# Designing a minibinder against ferredoxin

The target is a bacterial ferredoxin: MASKNVASVDKDICVACGACTKVCPRQAISIKNGCFSFVNADLCVGCGKCAGTCPADCISITPRIAV

The starting binder is: GKDDDKKEKKKKVKKQKKFTKKMIDKVEKSSNKNKKELLKKLDDILDDLKKIQDKLDDGDIDEVIKMLKKVTDKLGDVVIQIKKDDS

This is the structural model for those sequences.
Amino acid sequence: MASKNVASVDKDICVACGACTKVCPRQAISIKNGCFSFVNADLCVGCGKCAGTCPADCISITPRIAV
Amino acid sequence: GKDDDKKEKKKKVKKQKKFTKKMIDKVEKSSNKNKKELLKKLDDILDDLKKIQDKLDDGDIDEVIKMLKKVTDKLGDVVIQIKKDDS
Repeated sequence: MASKNVASVDKDICVACGACTKVCPRQAISIKNGCFSFVNADLCVGCGKCAGTCPADCISITPRIAV
Repeated sequence: GKDDDKKEKKKKVKKQKKFTKKMIDKVEKSSNKNKKELLKKLDDILDDLKKIQDKLDDGDIDEVIKMLKKVTDKLGDVVIQIKKDDS
């Protein structure tokens, strides 16, 4: 079952520091081509650790509203 | 395109350089117990970013990707340590 929330990354703000990948307990986050963080929505559980660690504040936790 | 990819990476490297310099300033002003170690790591990262910028100017995009992965790992470790030491 998918969680209620999921992490969302703003690619234009992200500095690709990789801190979020290191704190994610699900290993749901990777860095695409050294340019931005990518969140695997199937693995993410919306815990918010990545948003709390992001130094650029480019990660938000958003609801997985039935879309 | 390769030209779009090069521009995107140049922009990202410039952002990372500015960010690294901000982190250096933040650590220098902090009372962090590991201040010396953090500054040394940040200086190494900044040097790596200068090398990456040179490789981008040369057009070696494949090498840039490799170097960015290593720099990203180093920068992430430093960011986490700084956040843990913040009070």

All structures and binding effects here are computed, and none is measured.

## The contact helices and their surroundings

Binder Q16, in helix 1, hydrogen-bonds to the backbone of target V15 and A16. In helix 3, L75 rests on target C17, and I80 on target A19, K22 and V23. True or false: Q16H, L75M and I80M together strengthen predicted binding?

False; it is essentially unchanged, so the starting design remains the parent, the best design so far. H16 keeps the bond to target V15, and both methionines cover much the same surface as before, suggesting some tolerance in side-chain shape.

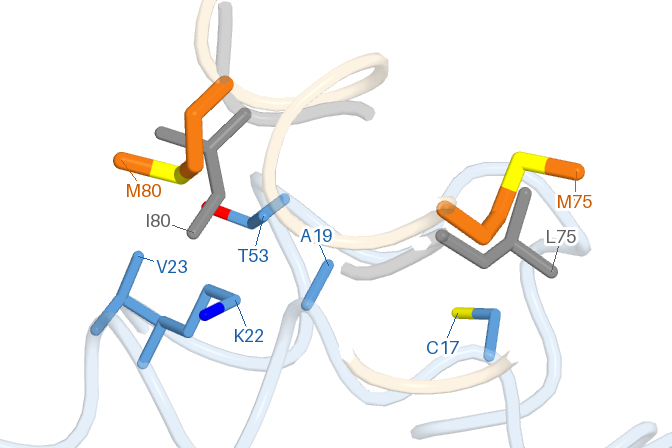
Binder edits I80M and L75M, with old side chains gray, new ones orange, and target C17, A19, K22 and V23 blue. Here and below, any dashes link polar atoms that lie close in one sampled model; some don't hold up in repeat predictions, and the text doesn't count them.

Binder K9 lies against target C35, while K15 and T72 bond to the backbone of target D12 and A16, respectively. What is your view: do K9Q, K15R and T72N make the modelled binder stick better?

Yes, predicted binding improves, and this mutant becomes the parent. R15 keeps the backbone bond, N72 rests on target A16, Q9 only grazes target C35, and binder V79 gains target C17. No single edit can take the credit.

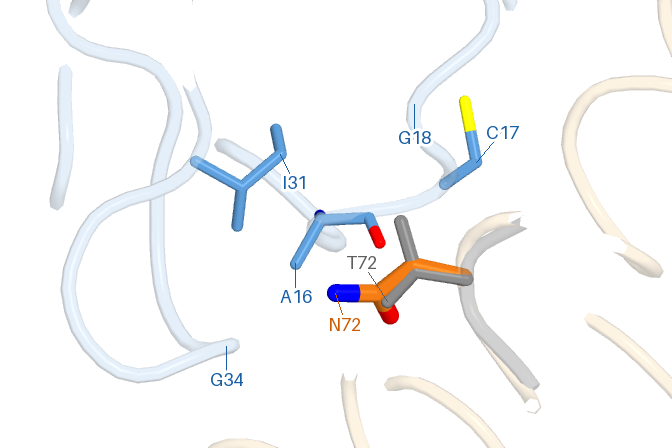
Binder edit T72N near target A16, C17 and G34.

Binder G1, K17 and D86 have no lasting contact with the target. Can you say whether G1S, K17H and D86E raise predicted binding?

They do, and all three carry forward. The new residues also stay off the target. Binder N72 gains packing against target G34, but the contacts do not really explain the improvement.

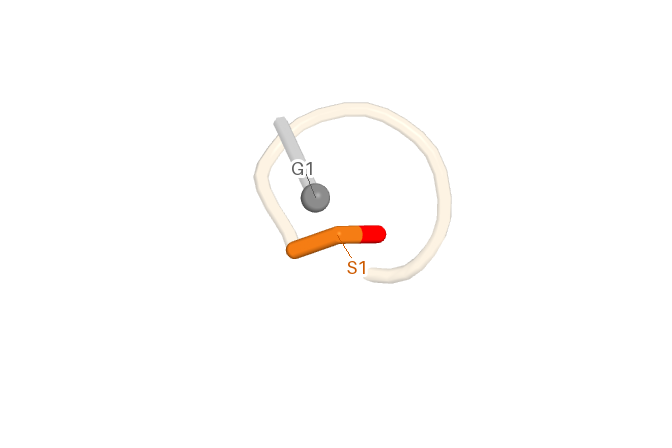
Binder edit G1S, with no target residue close enough to draw.

## Along the target's K11 to K22 stretch

Binder N72 bonds to the backbone of target A16 and G34, V79 sits against target C17, A19 and P55, and K83 touches target T53. Suppose N72K, V79E and K83N were present. Would the predicted binder be poorer?

Yes, far poorer, and the parent stays. No reliable pose emerges, so there are no new contacts to read. Putting glutamate on a nonpolar patch is one plausible cost, though the other edits may contribute.

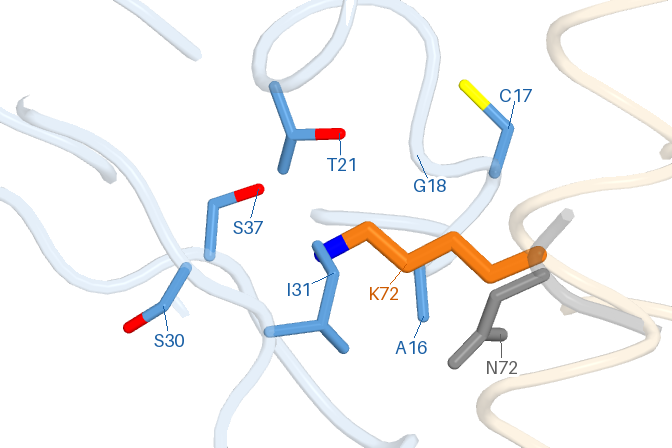
Binder edit N72K, with the mutant laid onto the parent's pose near target A16, C17 and I31.

Binder K12 bonds to the backbone of target K11, C14 and C35, R15 bonds to that of target D12, and Q9 grazes target C35. True or false: Q9N, K12L and R15K strengthen computed binding?

False; it gets much weaker, and the edits are dropped. L12 lies against target V15, A16 and C35, and K15 bonds to the backbone of target D12 and C14. Leucine's side chain cannot donate hydrogen bonds, and K15 may be unable to make up the loss.

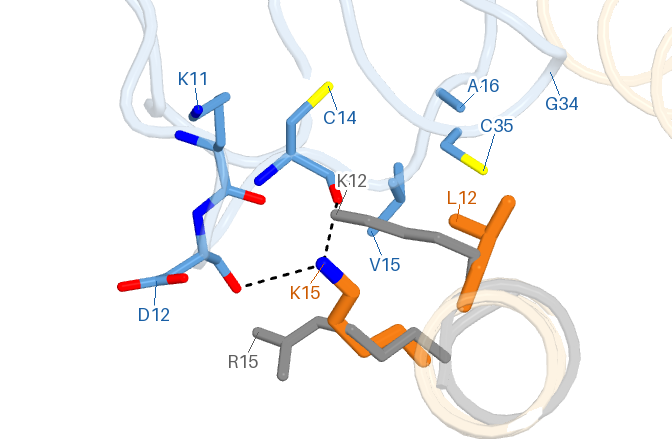
Binder edits K12L and R15K near target K11, D12, C14 and C35.

Binder K11 brushes target D12, D73 forms a salt bridge with target K22, and L75 covers target C17. Would you expect K11I, D73Q and L75M to make the binder stick better?

No, predicted binding is worse than the parent's. I11 loses touch, M75 keeps its contact, and Q73 offers target K22 a neutral hydrogen bond. Binder N72 also lets go of target G34, so weaker polar contacts along helix 3 may be responsible.

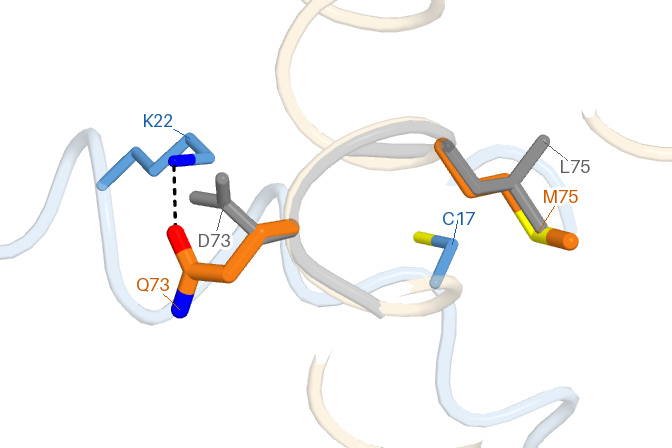
Binder edits D73Q and L75M beside target C17 and K22.

Binder F19 covers target V15 and P55, D77 pairs with target K22, and V79 meets target C17, A19 and P55. Do F19R, D77P and V79I raise modelled binding?

They don't; they lower it, and the parent stands. The pose shifts, with R19 bonding to the backbone of target I13 and I79 resting on target V15 and P55. Both salt bridges to target K22 disappear. Proline may distort helix 3, and arginine probably suits the nonpolar patch less well than phenylalanine.

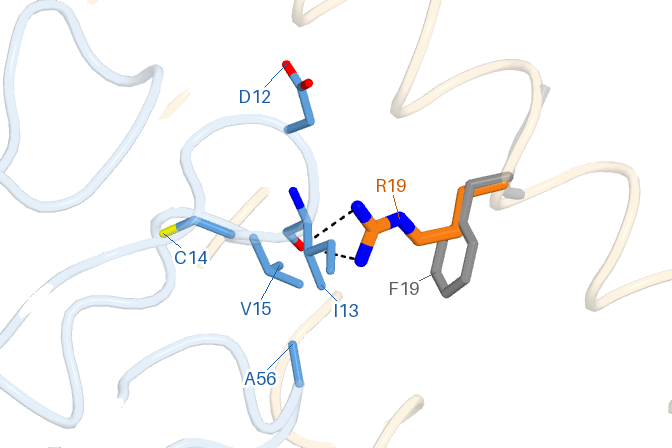
Binder edit F19R near target I13, V15 and A56, with the parent laid onto the new pose.

Binder K12 holds the target backbone, D73 pairs with target K22, and I80 touches target A19, K22 and V23. With K12E, D73N and I80M, would the predicted binder be poorer?

Yes, poorer, so none is kept. E12 merely leans on target V15 and C35, N73 loses contact, and M80 retains only target A19. Glutamate cannot donate hydrogen bonds to backbone carbonyls, which likely adds to the losses on helix 3.

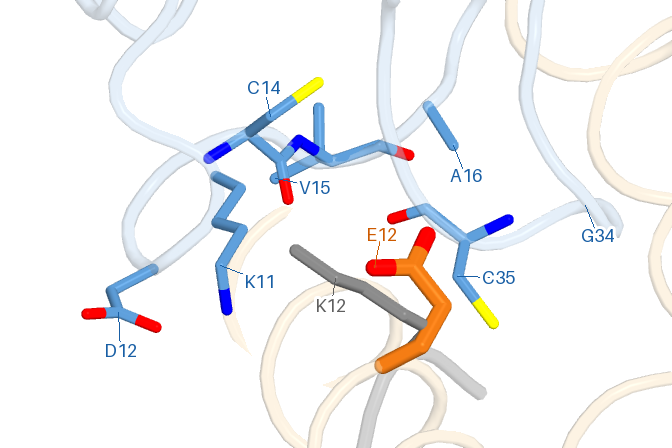
Binder edit K12E near target K11, C14, V15 and C35.

Binder L68 touches target G34, while K12 and R15 bond to the target backbone. True or false: K12L, R15K and L68R strengthen predicted binding?

False; it weakens, and the parent is unchanged. R68 still touches target G34, but binder I65 loses target N33. L12 and K15 repeat the contacts they made together earlier. Two losses now share this pair, though neither separates its members.

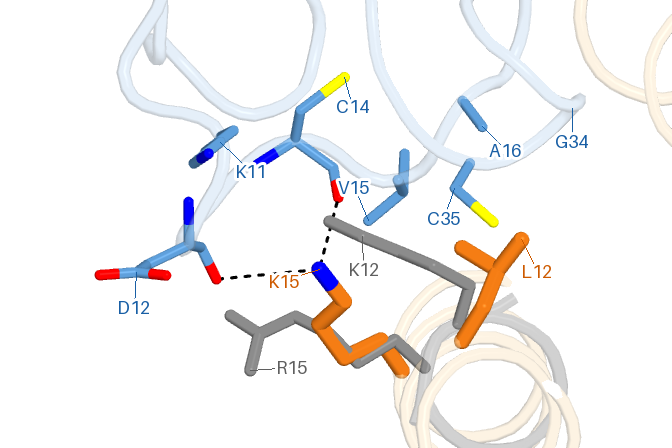
Binder edits K12L and R15K beside target D12, C14, V15 and A16.

Binder L75 rests on target C17, G76 makes a backbone-to-backbone hydrogen bond with that same residue, and K83 touches target T53. Would you expect L75R, G76L and K83N to improve the hold?

No, predicted binding is far worse, and the mutant is set aside. R75 bonds to the backbone of target V15, and N83 hardly reaches target T53. L76 meets target G18, A19 and K22 but loses glycine's bond. Its bulk may keep helix 3 from approaching closely.

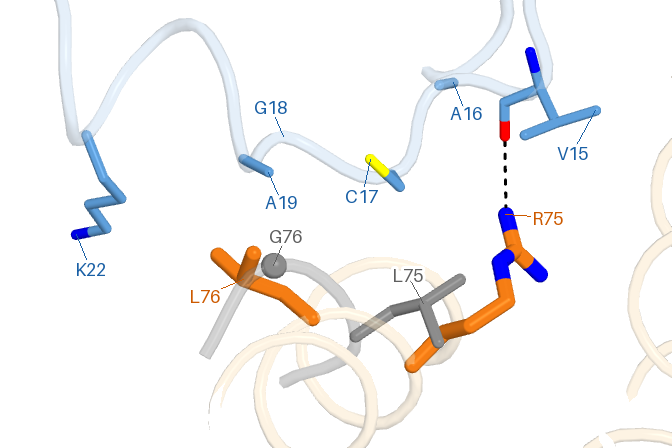
Binder edits G76L and L75R along target V15, C17, G18, A19 and K22.

Binder K12 bonds to the backbone of target K11, C14 and C35, whereas E37 and L56, in helix 2, make no steady contact. Can you say whether K12L, E37K and L56V raise computed binding?

They do, giving a new parent, even though binder D73 loses its salt bridge. L12 settles on target V15, A16 and C35. Binder R15 now lies along target D12 and I13 and bonds to the backbone of target K11, C14 and C35. Arginine's branched head apparently covers the bonds that leucine gives up, which K15 did only partly. The helix 2 edits may also contribute.

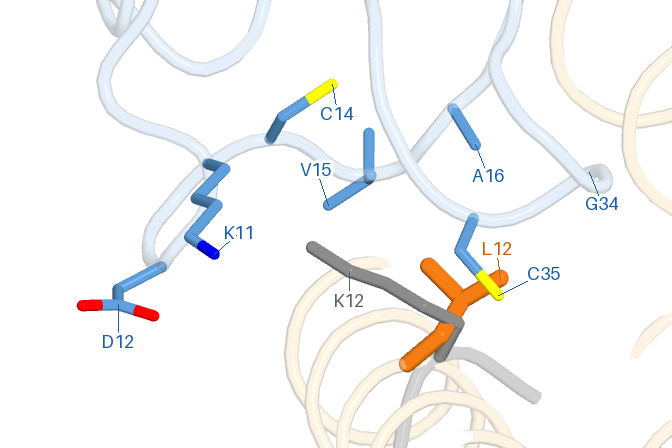
Binder edit K12L near target V15, A16 and C35.

## The target loops around C14 and C35

Binder R15 bonds to both target loops, while E8 and L68 only skim the region around target C35. Suppose we have E8M, R15Y and L68F. Is the predicted binder poorer?

Yes, poorer, and the parent stays. M8 meets target C35, and F68 scarcely reaches target G34. Y15 touches target I13 and V15 but bonds only to the former's backbone. A single hydroxyl probably cannot replace arginine's network.

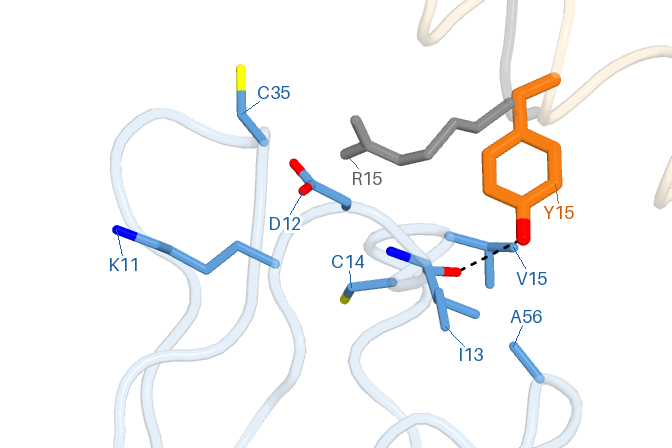
Binder edit R15Y near target K11, I13, C14 and V15.

Binder L12 covers target V15, A16 and C35, R15 bridges the loops, and I65 touches target N33. True or false: L12Q, R15K and I65F strengthen modelled binding?

False; it falls far below the parent's. Q12 bonds to the backbone of target V15, and F65 keeps target N33, but K15 retains only the bond to target C14. Thinner packing at binder position 12 and fewer bonds from position 15 are the likely costs.

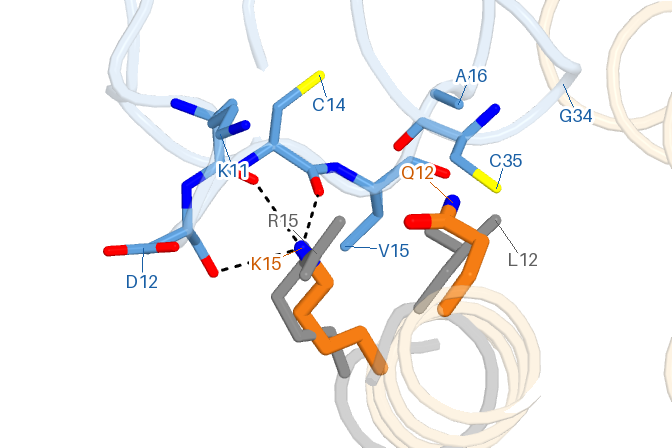
Binder edits R15K and L12Q near target K11, C14, V15 and C35.

Binder E8 brushes target C35 and F36, R15 holds the two loops, and I65 rests on target N33. What do you think: do E8W, R15M and I65T make the modelled binder stick better?

No, predicted binding is much worse, and the edits are discarded. W8 spreads over target K11, C35 and F36, and T65 keeps target N33, but M15 only touches target I13. The added aromatic surface seems unable to repay the lost hydrogen bonds.

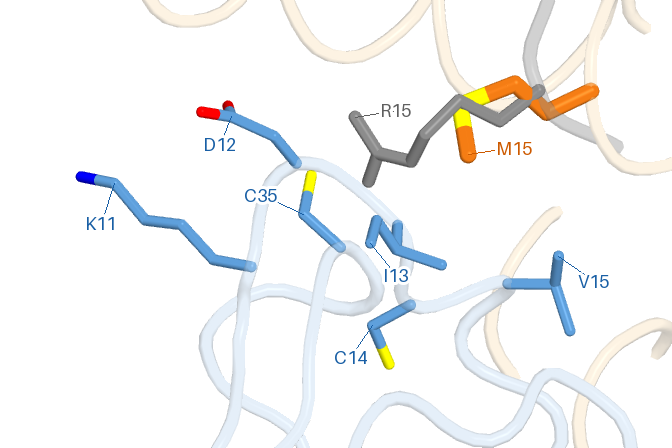
Binder edit R15M near target K11, I13, C14 and C35.

## Helix 3 and the supporting bundle

Binder N72 bonds to the backbone of target A16 and G34, K83 to that of target G52, and L12 covers target V15, A16 and C35. Do L12A, N72D and K83A raise predicted binding?

They don't; it is flat, and the parent remains. A12 keeps only target C35, D72 touches target A16 and G34 without those bonds, and A83 loses contact. New packing by binder E8 and L68 may compensate, or the lost contacts may matter little while R15 is present.

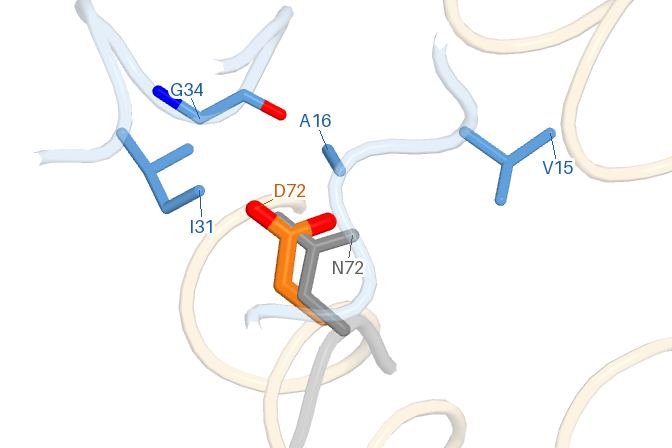
Binder edit N72D near target A16, I31 and G34.

Binder K41, in helix 2, and V71, in helix 3, have no regular partner on the target. Suppose K41Q and V71T were present. Would the predicted binder be poorer?

No, better, and both edits are kept. Neither new residue engages the target, so the contacts leave this gain unexplained.

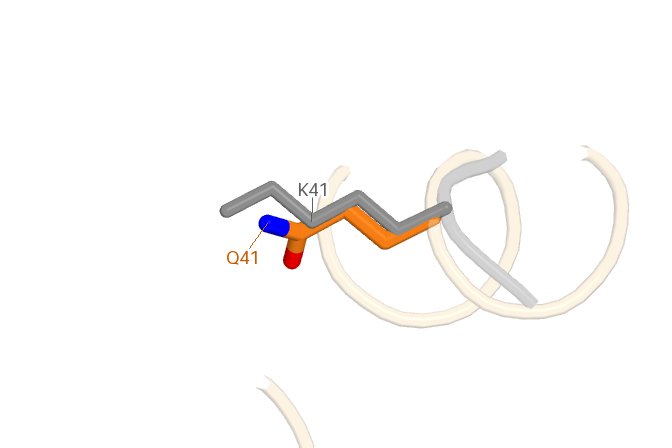
Binder edit K41Q, with no target residue near enough to show.

## The whole interface

This last mutant is the best overall and is predicted to bind far better than the start. It carries G1S, K9Q, K12L, K15R, K17H, E37K, K41Q, L56V, V71T, T72N and D86E.

Its sequence is: SKDDDKKEQKKLVKRQHKFTKKMIDKVEKSSNKNKKKLLKQLDDILDDLKKIQDKVDDGDIDEVIKMLKKTNDKLGDVVIQIKKDES

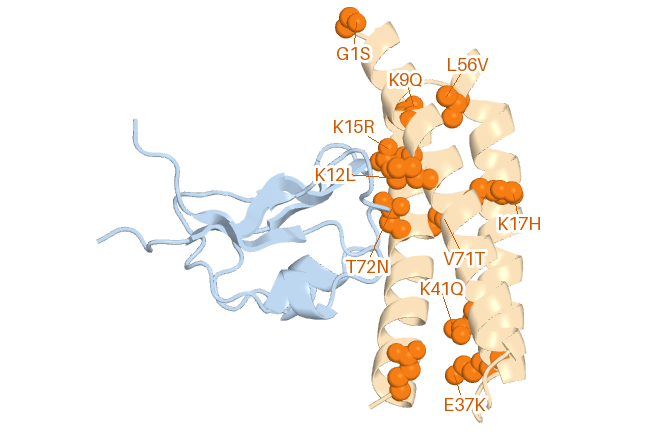
The final complex, with the target pale blue, the binder pale orange, and side chains that differ from the start as orange spheres.

What does this target want? The predictions favor a hydrogen-bond donor that reaches the backbone of target K11, C14 and C35. Binder K12 can serve, but the best design uses R15, with L12 packed beside it. Every mutant that replaces R15 fares worse, although each carries other edits.

They also favor nonpolar side chains at binder positions 19, 75, 79 and 80, over target V15, C17, A19 and P55, with a small glycine at binder position 76. Around this patch, binder Q16 and N72 bond to the target backbone and D77 pairs with target K22. The bonds from binder N72 and K83 and the salt bridge from D73 appear more negotiable.

As far as grouped edits can tell, the predictions argue against lysine, tyrosine or methionine in place of binder R15, an acid at position 12, charge at 19, 75 or 79, bulk at 76, and proline at 77.